Client: The target is an MmcQ/YjbR family DNA-binding protein from Maricaulaceae: MSVLNGWPELRAFALALDLPKVEDSVSWGNPGLKAHGKLWTWWAPQEYADAPVFKVAAEEREFLLEAAPDAFFITDHHRPYGLILMRPEAFDPDWARSNLFRVWRQQAPRRFLKDWDEQNADRLKEFGYDNTP

The starting nanobody, numbered sequentially along its chain, is: EVQLVESGGGTVQPGGSLRLSCEVSGTILFIYAMGWDRQAPGKQRELVATINFLGNTKYADSVKGRFAISRDKDKNTVYLEMNNLKPEDTAVYYCDVEYWDSVSGRYRRSWGQGTQVTVSS

Computed backbone of the complex, before any changes:
Amino acid sequence: MSVLNGWPELRAFALALDLPKVEDSVSWGNPGLKAHGKLWTWWAPQEYADAPVFKVAAEEREFLLEAAPDAFFITDHHRPYGLILMRPEAFDPDWARSNLFRVWRQQAPRRFLKDWDEQNADRLKEFGYDNTP
Amino acid sequence: EVQLVESGGGTVQPGGSLRLSCEVSGTILFIYAMGWDRQAPGKQRELVATINFLGNTKYADSVKGRFAISRDKDKNTVYLEMNNLKPEDTAVYYCDVEYWDSVSGRYRRSWGQGTQVTVSS
Repeated sequence: MSVLNGWPELRAFALALDLPKVEDSVSWGNPGLKAHGKLWTWWAPQEYADAPVFKVAAEEREFLLEAAPDAFFITDHHRPYGLILMRPEAFDPDWARSNLFRVWRQQAPRRFLKDWDEQNADRLKEFGYDNTP
Repeated sequence: EVQLVESGGGTVQPGGSLRLSCEVSGTILFIYAMGWDRQAPGKQRELVATINFLGNTKYADSVKGRFAISRDKDKNTVYLEMNNLKPEDTAVYYCDVEYWDSVSGRYRRSWGQGTQVTVSS
């Protein structure tokens, strides 16, 4: 468990993953990062939550909110969009690393991933992706 | 595909102890929870214990104070220490895992083949 002290620390964490096609973004007044031209992770402003925002699948969100409410929450603003927020004082870097890698891959063009996977087999194995035919 | 390999089952007398282990491997991006279910002959499968990725545990009322669940994150292994065993604990014990499967890209739950625990004099 760690503490995030705002957007600069989330940004530094995400950039330390050293993934290509990542760039700074400001969308709807929120500082964030895009991966492959799509919003990846960002900091929700104080009027909503003052917390990091991540993309998630519906079953995963259901589990996290039920099993780990001390670390994860949702607002009415974010609920319709397949999102979850993490409490900054209870930041879980292992989950965040896995989430950011998964979403980065999901947003990537298929041809890009094919080429990247060929050059980065060791990283794929680190994240539990079996790239062996 | 994930593999769950249970071990540590066996036969003990009432009041005895056993330690179950389950090692999980495969195409796993993240493990959300690991645990143990059990099923006695002619009965429904029931939850025994779970531990989530934050270390929070839950136990069935029938085993509280006697069983202890723990995990080794580095080895993706969950343990169940069973103490003061009673005849009603006799069952097949199944390891279970809730995880993100990196190949299918889905949240999944899987169970092992089970290991027999028998408590009899």

Consultant: Every structure here, and every gain, loss or tie, is a computational estimate rather than a measurement.

Client: The first design makes G105D in the binder's CDR3, where Gly105 has no consistent contact with the target. True or false: it would outperform the starting nanobody.

Consultant: True, it is predicted to outperform it by a wide margin. Asp105 rests against the target's Gln106 and hydrogen-bonds to it. The carboxylate probably supplies a polar partner that glycine, lacking a side chain, cannot. This design becomes the baseline.

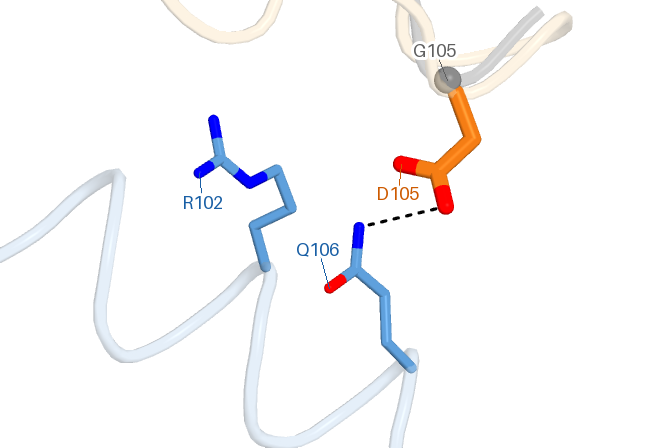
G105D is shown near target Arg102 and Gln106, with the old side chain gray, the new one orange and target residues blue. Each close-up shows one of several predicted models, with close polar atoms joined by dashes; some don't hold up in repeat predictions, and the text doesn't count them.

Client: Also in CDR3, Trp100 lies against the target's Ala57 and Arg102. After W100Y, how well does the nanobody bind?

Consultant: Much less well, the predictions suggest, so Trp100 stays. No reliable bound structure emerges, leaving no new contacts to inspect. Tyrosine is still aromatic, but perhaps it takes the broader indole ring to span those two residues.

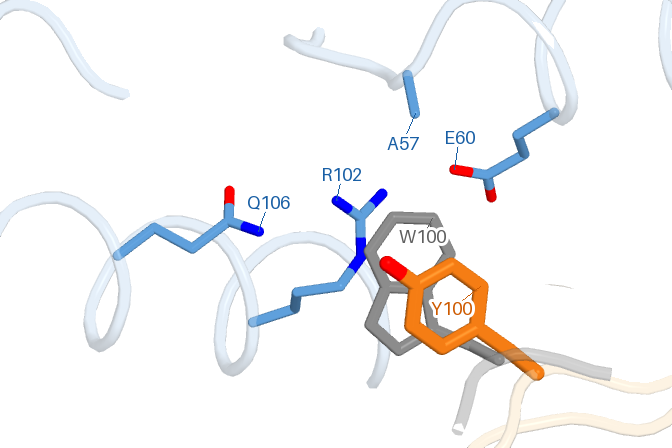
W100Y is shown with target Ala57, Glu60, Arg102 and Gln106.

Client: Tyr107 in CDR3 contacts Glu59, Glu60 and Phe63 on a target helix. Should Y107V be considered a downgrade from the baseline?

Consultant: Yes, a large predicted downgrade, and it is dropped. Val107 reaches only Glu59. The binder's Ala33 and Phe53 also lose touch with target Phe63, and its Trp100 with target Ala57. A short, branched side chain apparently cannot cover this helix as a ring does, and neighboring contacts may loosen as a result.

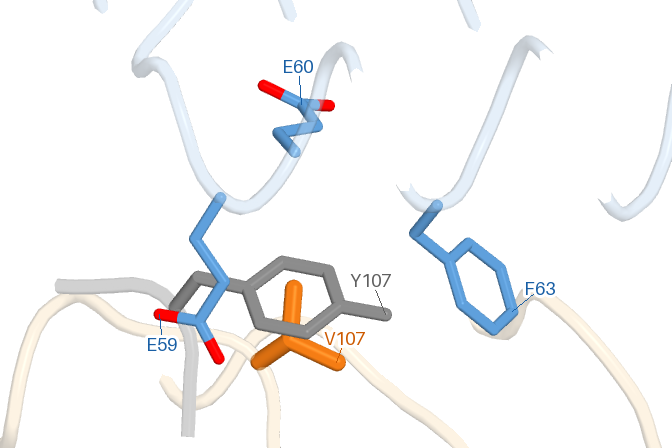
Y107V is shown with target Glu59, Glu60 and Phe63.

Client: In CDR2, Phe53 sits among the target's Phe63, Leu64, Phe72 and Asp92. Would F53S count as an affinity-maturing mutation?

Consultant: No, it sharply erodes predicted affinity, so Phe53 stays. The variant cannot be placed on the target with confidence. A small, polar serine would presumably leave this mostly hydrophobic patch unfilled.

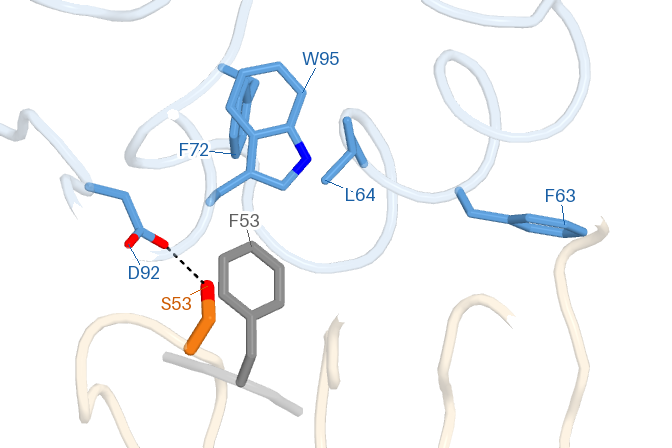
F53S is shown among target Phe63, Leu64, Phe72, Asp92 and Trp95.

Client: Leu29 in CDR1 touches the target's Ser98, Arg102, Phe127 and Tyr129. Is L29A harmful or helpful?

Consultant: Helpful, according to the predictions, and it joins G105D in the baseline. Ala29 keeps the Tyr129 contact, and its backbone now hydrogen-bonds to Ser98. The binder's Tyr32 also gains a hydrogen bond to target Arg102. The smaller side chain may let the loop settle where these bonds can form, outweighing the lost packing.

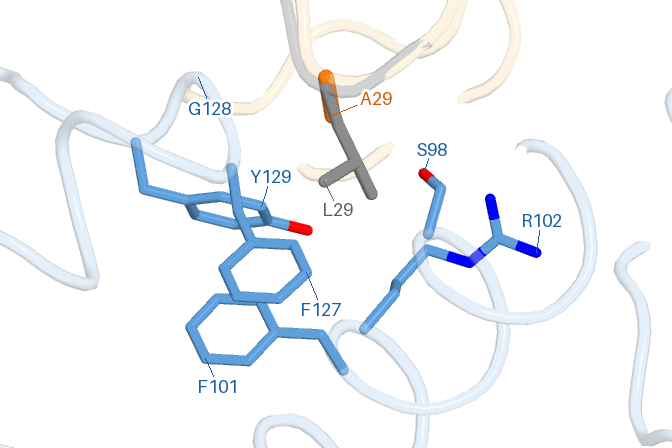
L29A is shown with target Ser98, Phe101, Arg102, Phe127, Gly128 and Tyr129.

Client: The next design combines F30W and Y32D in CDR1. Phe30 lies against the target's Asp94, Trp95 and Ser98. Tyr32 contacts target Glu60, Phe63 and Leu64, with hydrogen bonds to Glu60 and Arg102. Is the pair likely to strengthen binding?

Consultant: No, it is expected to weaken binding greatly, and neither mutation is kept. There is no trustworthy pose to interpret. Aspartate would remove a ring and put a negative charge near Glu60, while tryptophan might crowd its site, but this design cannot separate the two effects.

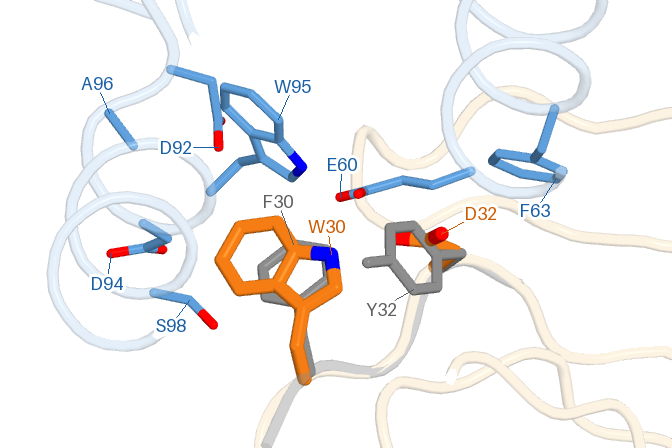
F30W and Y32D are laid onto the earlier design's pose, with target residues including Glu60, Phe63, Asp94, Trp95 and Ser98.

Client: Asn52 in CDR2 hydrogen-bonds to the backbone of the target's Ala67. True or false: N52L would outperform the baseline.

Consultant: False, the two are predicted to tie, so the baseline is unchanged. Leu52 trades the hydrogen bond for packing against target Phe63 and Ala67, while the binder's Phe53 loses contact with Phe63. The gains and losses plausibly cancel.

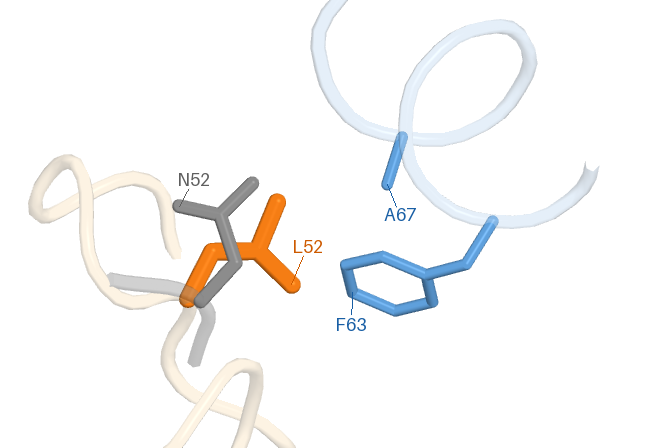
N52L is shown beside target Phe63 and Ala67.

Client: Back in CDR1, Ala29 touches target Tyr129 and makes that backbone hydrogen bond to Ser98. After A29V, how well does the nanobody bind?

Consultant: Less well than before, by the computed estimate, so alanine stays. Val29 still touches Tyr129, but the bond to Ser98 is gone. Leucine lacks it too, which suggests that side chains larger than a methyl group hold the backbone out of position.

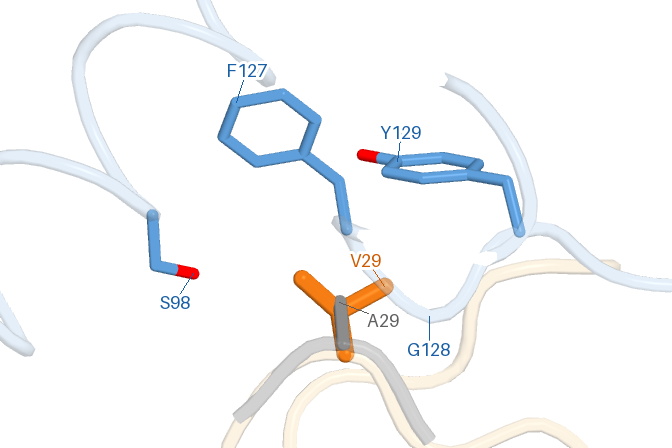
A29V is shown with target Ser98, Phe127, Gly128 and Tyr129.

Client: Its CDR1 neighbor Ile28 only grazes the target's Phe127 and Gly128. I would like to know whether I28Y is a downgrade.

Consultant: No, it is essentially a lateral move in the predictions, and it is not adopted. Tyr28 brushes the same residues just as lightly, so the added ring seems to find little to engage.

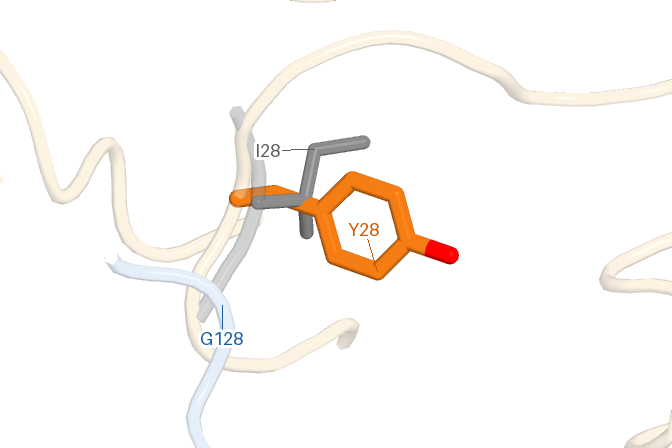
I28Y is shown near target Gly128.

Client: The binder's Tyr32 lies against target Glu60, Phe63 and Leu64, and hydrogen-bonds to Glu60 and Arg102. Would Y32L, on its own, mature affinity?

Consultant: No, modelled affinity falls steeply, and Tyr32 is retained. Leu32 still touches Glu60 and Phe63, but loses Leu64 and both hydrogen bonds. Hydrophobicity alone seems insufficient where tyrosine offers both a ring and a polar tip.

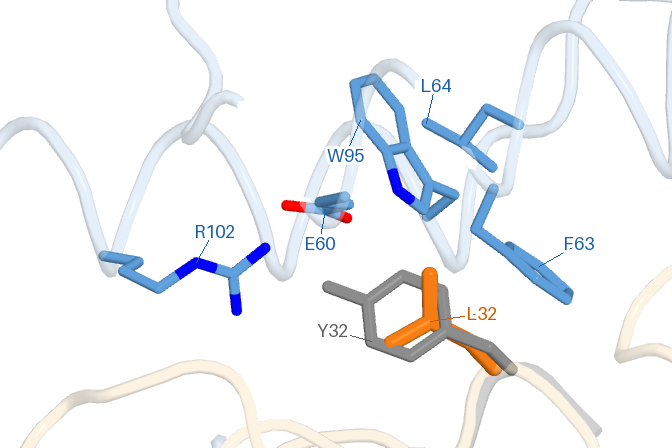
Y32L is shown with target Glu60, Phe63, Leu64, Trp95 and Arg102.

Client: Another design pairs N52L with Y107F. In the baseline, Asn52 bonds to the backbone of target Ala67, and Tyr107 covers target Glu59, Glu60 and Phe63. Is the combination harmful or helpful?

Consultant: Helpful, as modelled, and both mutations enter the baseline. Phe107 keeps the tyrosine's partners. Leu52 again meets Phe63 and Ala67, and the binder's Phe53 again loses Phe63. Since N52L alone ties, the gain appears to need Y107F, either by itself or in concert with Leu52. The contacts do not explain why, though shedding a hydroxyl that makes no hydrogen bond to the target might make the ring easier to bury.

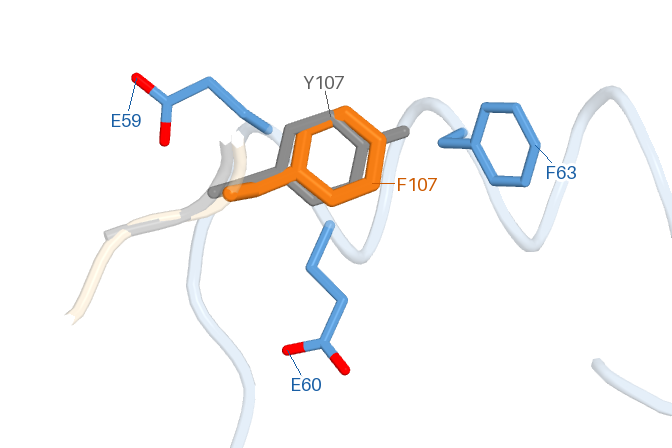
Y107F is shown with target Glu59, Glu60 and Phe63.

Client: Thr27 in CDR1 has only glancing contact with the target's Gly128 and Asn131. Is T27R likely to strengthen binding?

Consultant: No, it is predicted to be neutral, so threonine stays. Arg27 does hydrogen-bond to the backbone of target Asp130 and lean on Asn131. At the rim of the interface, competition from water and the cost of ordering a flexible side chain may offset those contacts.

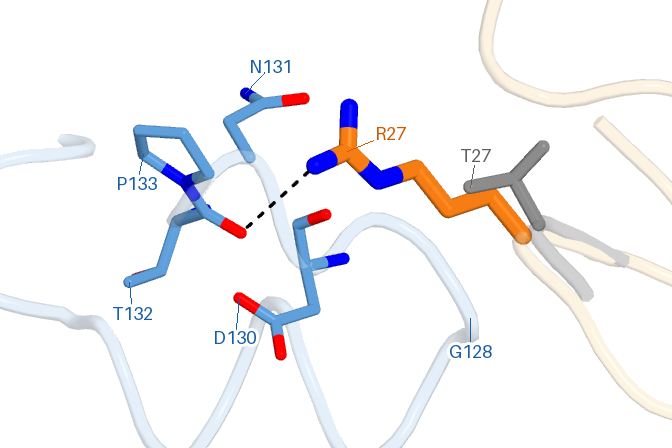
T27R is shown with target Gly128, Asp130, Asn131, Thr132 and Pro133.

Client: Now take I28V with F107W. Ile28 skims target Phe127 and Gly128, while Phe107 rests on target Glu59, Glu60 and Phe63. True or false: this design would outperform the baseline.

Consultant: False, it is predicted to underperform badly, and both mutations are discarded. It yields no dependable bound structure. Because position 28 tolerates tyrosine, I suspect the bulky indole at 107 fits poorly against the helix, but neither mutation is examined alone.

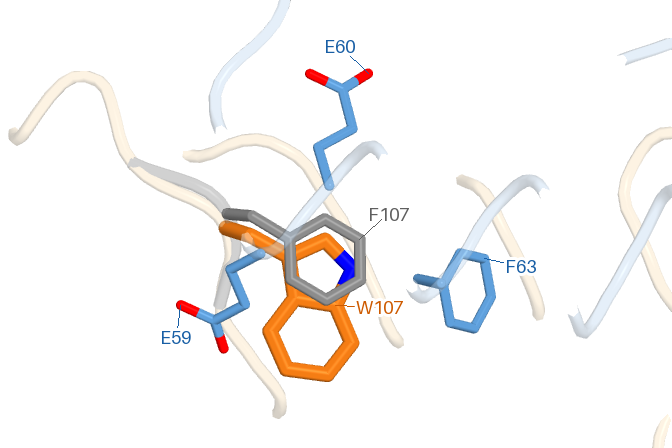
F107W is shown beside target Glu59, Glu60 and Phe63.

Client: Suppose only Ile28 changes, with its faint contacts to target Phe127 and Gly128. After I28L, how well does the nanobody bind?

Consultant: It is expected to bind about as well as before, so the baseline stands. Leu28 stays just as marginal to those residues. As with tyrosine, the side chain here seems to contribute little.

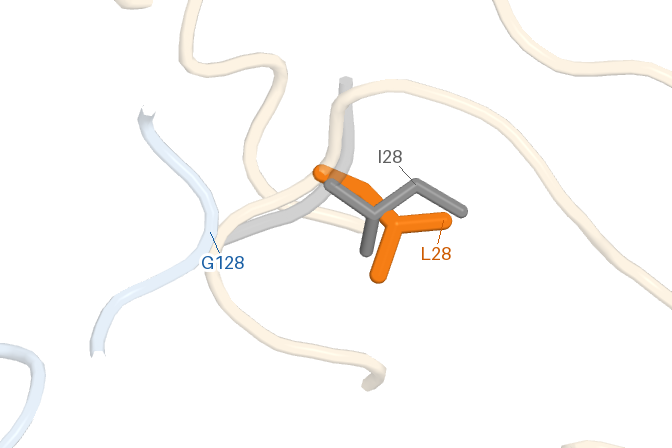
I28L is shown near target Gly128.

Client: Consider Y32F together with the reversion L52N. In the current baseline, Tyr32 contacts target Glu60, Phe63 and Leu64 and hydrogen-bonds only to Glu60, while Leu52 touches target Phe63 and Ala67. Should this be considered a downgrade?

Consultant: Yes, a predicted downgrade, and neither mutation is kept. Phe32 preserves the packing but loses the bond to Glu60, and Asn52 swaps leucine's packing for its old bond to the Ala67 backbone. Elsewhere, the binder's Asp105 gains a hydrogen bond to target Tyr129, while its Ala29 loses the one to target Ser98. The missing hydroxyl is a plausible cause, consistent with Y32L, but the reversion may contribute too.

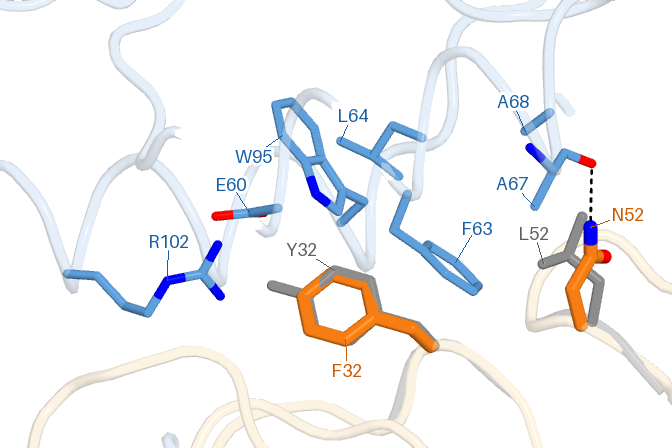
Y32F and L52N are shown with target residues including Glu60, Phe63, Leu64 and Ala67.

Client: Which design is best overall?

Consultant: The one carrying L29A, N52L, G105D and Y107F. It has a confidently modelled interface and is predicted to bind far better than the start. Its sequence is: EVQLVESGGGTVQPGGSLRLSCEVSGTIAFIYAMGWDRQAPGKQRELVATILFLGNTKYADSVKGRFAISRDKDKNTVYLEMNNLKPEDTAVYYCDVEYWDSVSDRFRRSWGQGTQVTVSS

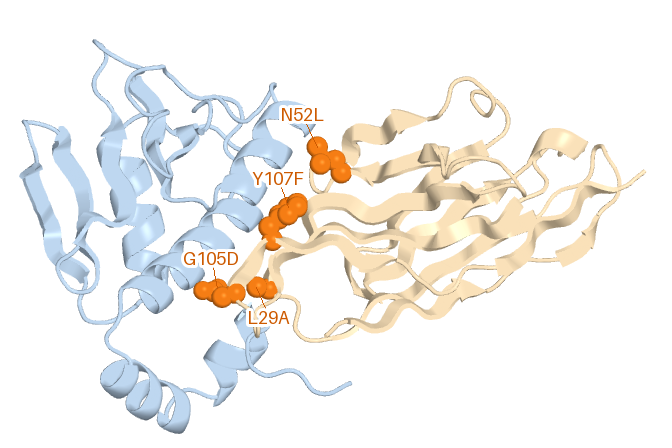
The whole final complex is shown with the target pale blue, the binder pale orange and the side chains that differ from the start as orange spheres.

Client: What does this target want from a binder?

Consultant: The predictions favor well-sized aromatic side chains around the target helix bearing Glu59, Glu60, Phe63 and Leu64. On the binder, that means Tyr32 with its hydroxyl bonded to Glu60, Phe53 against Leu64, Phe72 and Trp95, Trp100 spanning Ala57 and Arg102, and Phe107 along the helix. The binder's Phe30 covers target Asp94, Trp95 and Ser98, though its own contribution is not isolated.

They also favor a small alanine at binder position 29, whose backbone can reach target Ser98, and an aspartate at 105 to hydrogen-bond with target Gln106. Binder position 52 accepts leucine or asparagine, with leucine in the best design, while the single mutations at 27 and 28 make little difference.

The predictions argue against shrinking the binder's aromatic side chains to leucine at 32, serine at 53, tyrosine at 100 or valine at 107, and against adding bulk at 29. Tryptophan at 30 or 107, and aspartate or phenylalanine at 32, also look unfavorable, though that evidence comes only from paired mutations.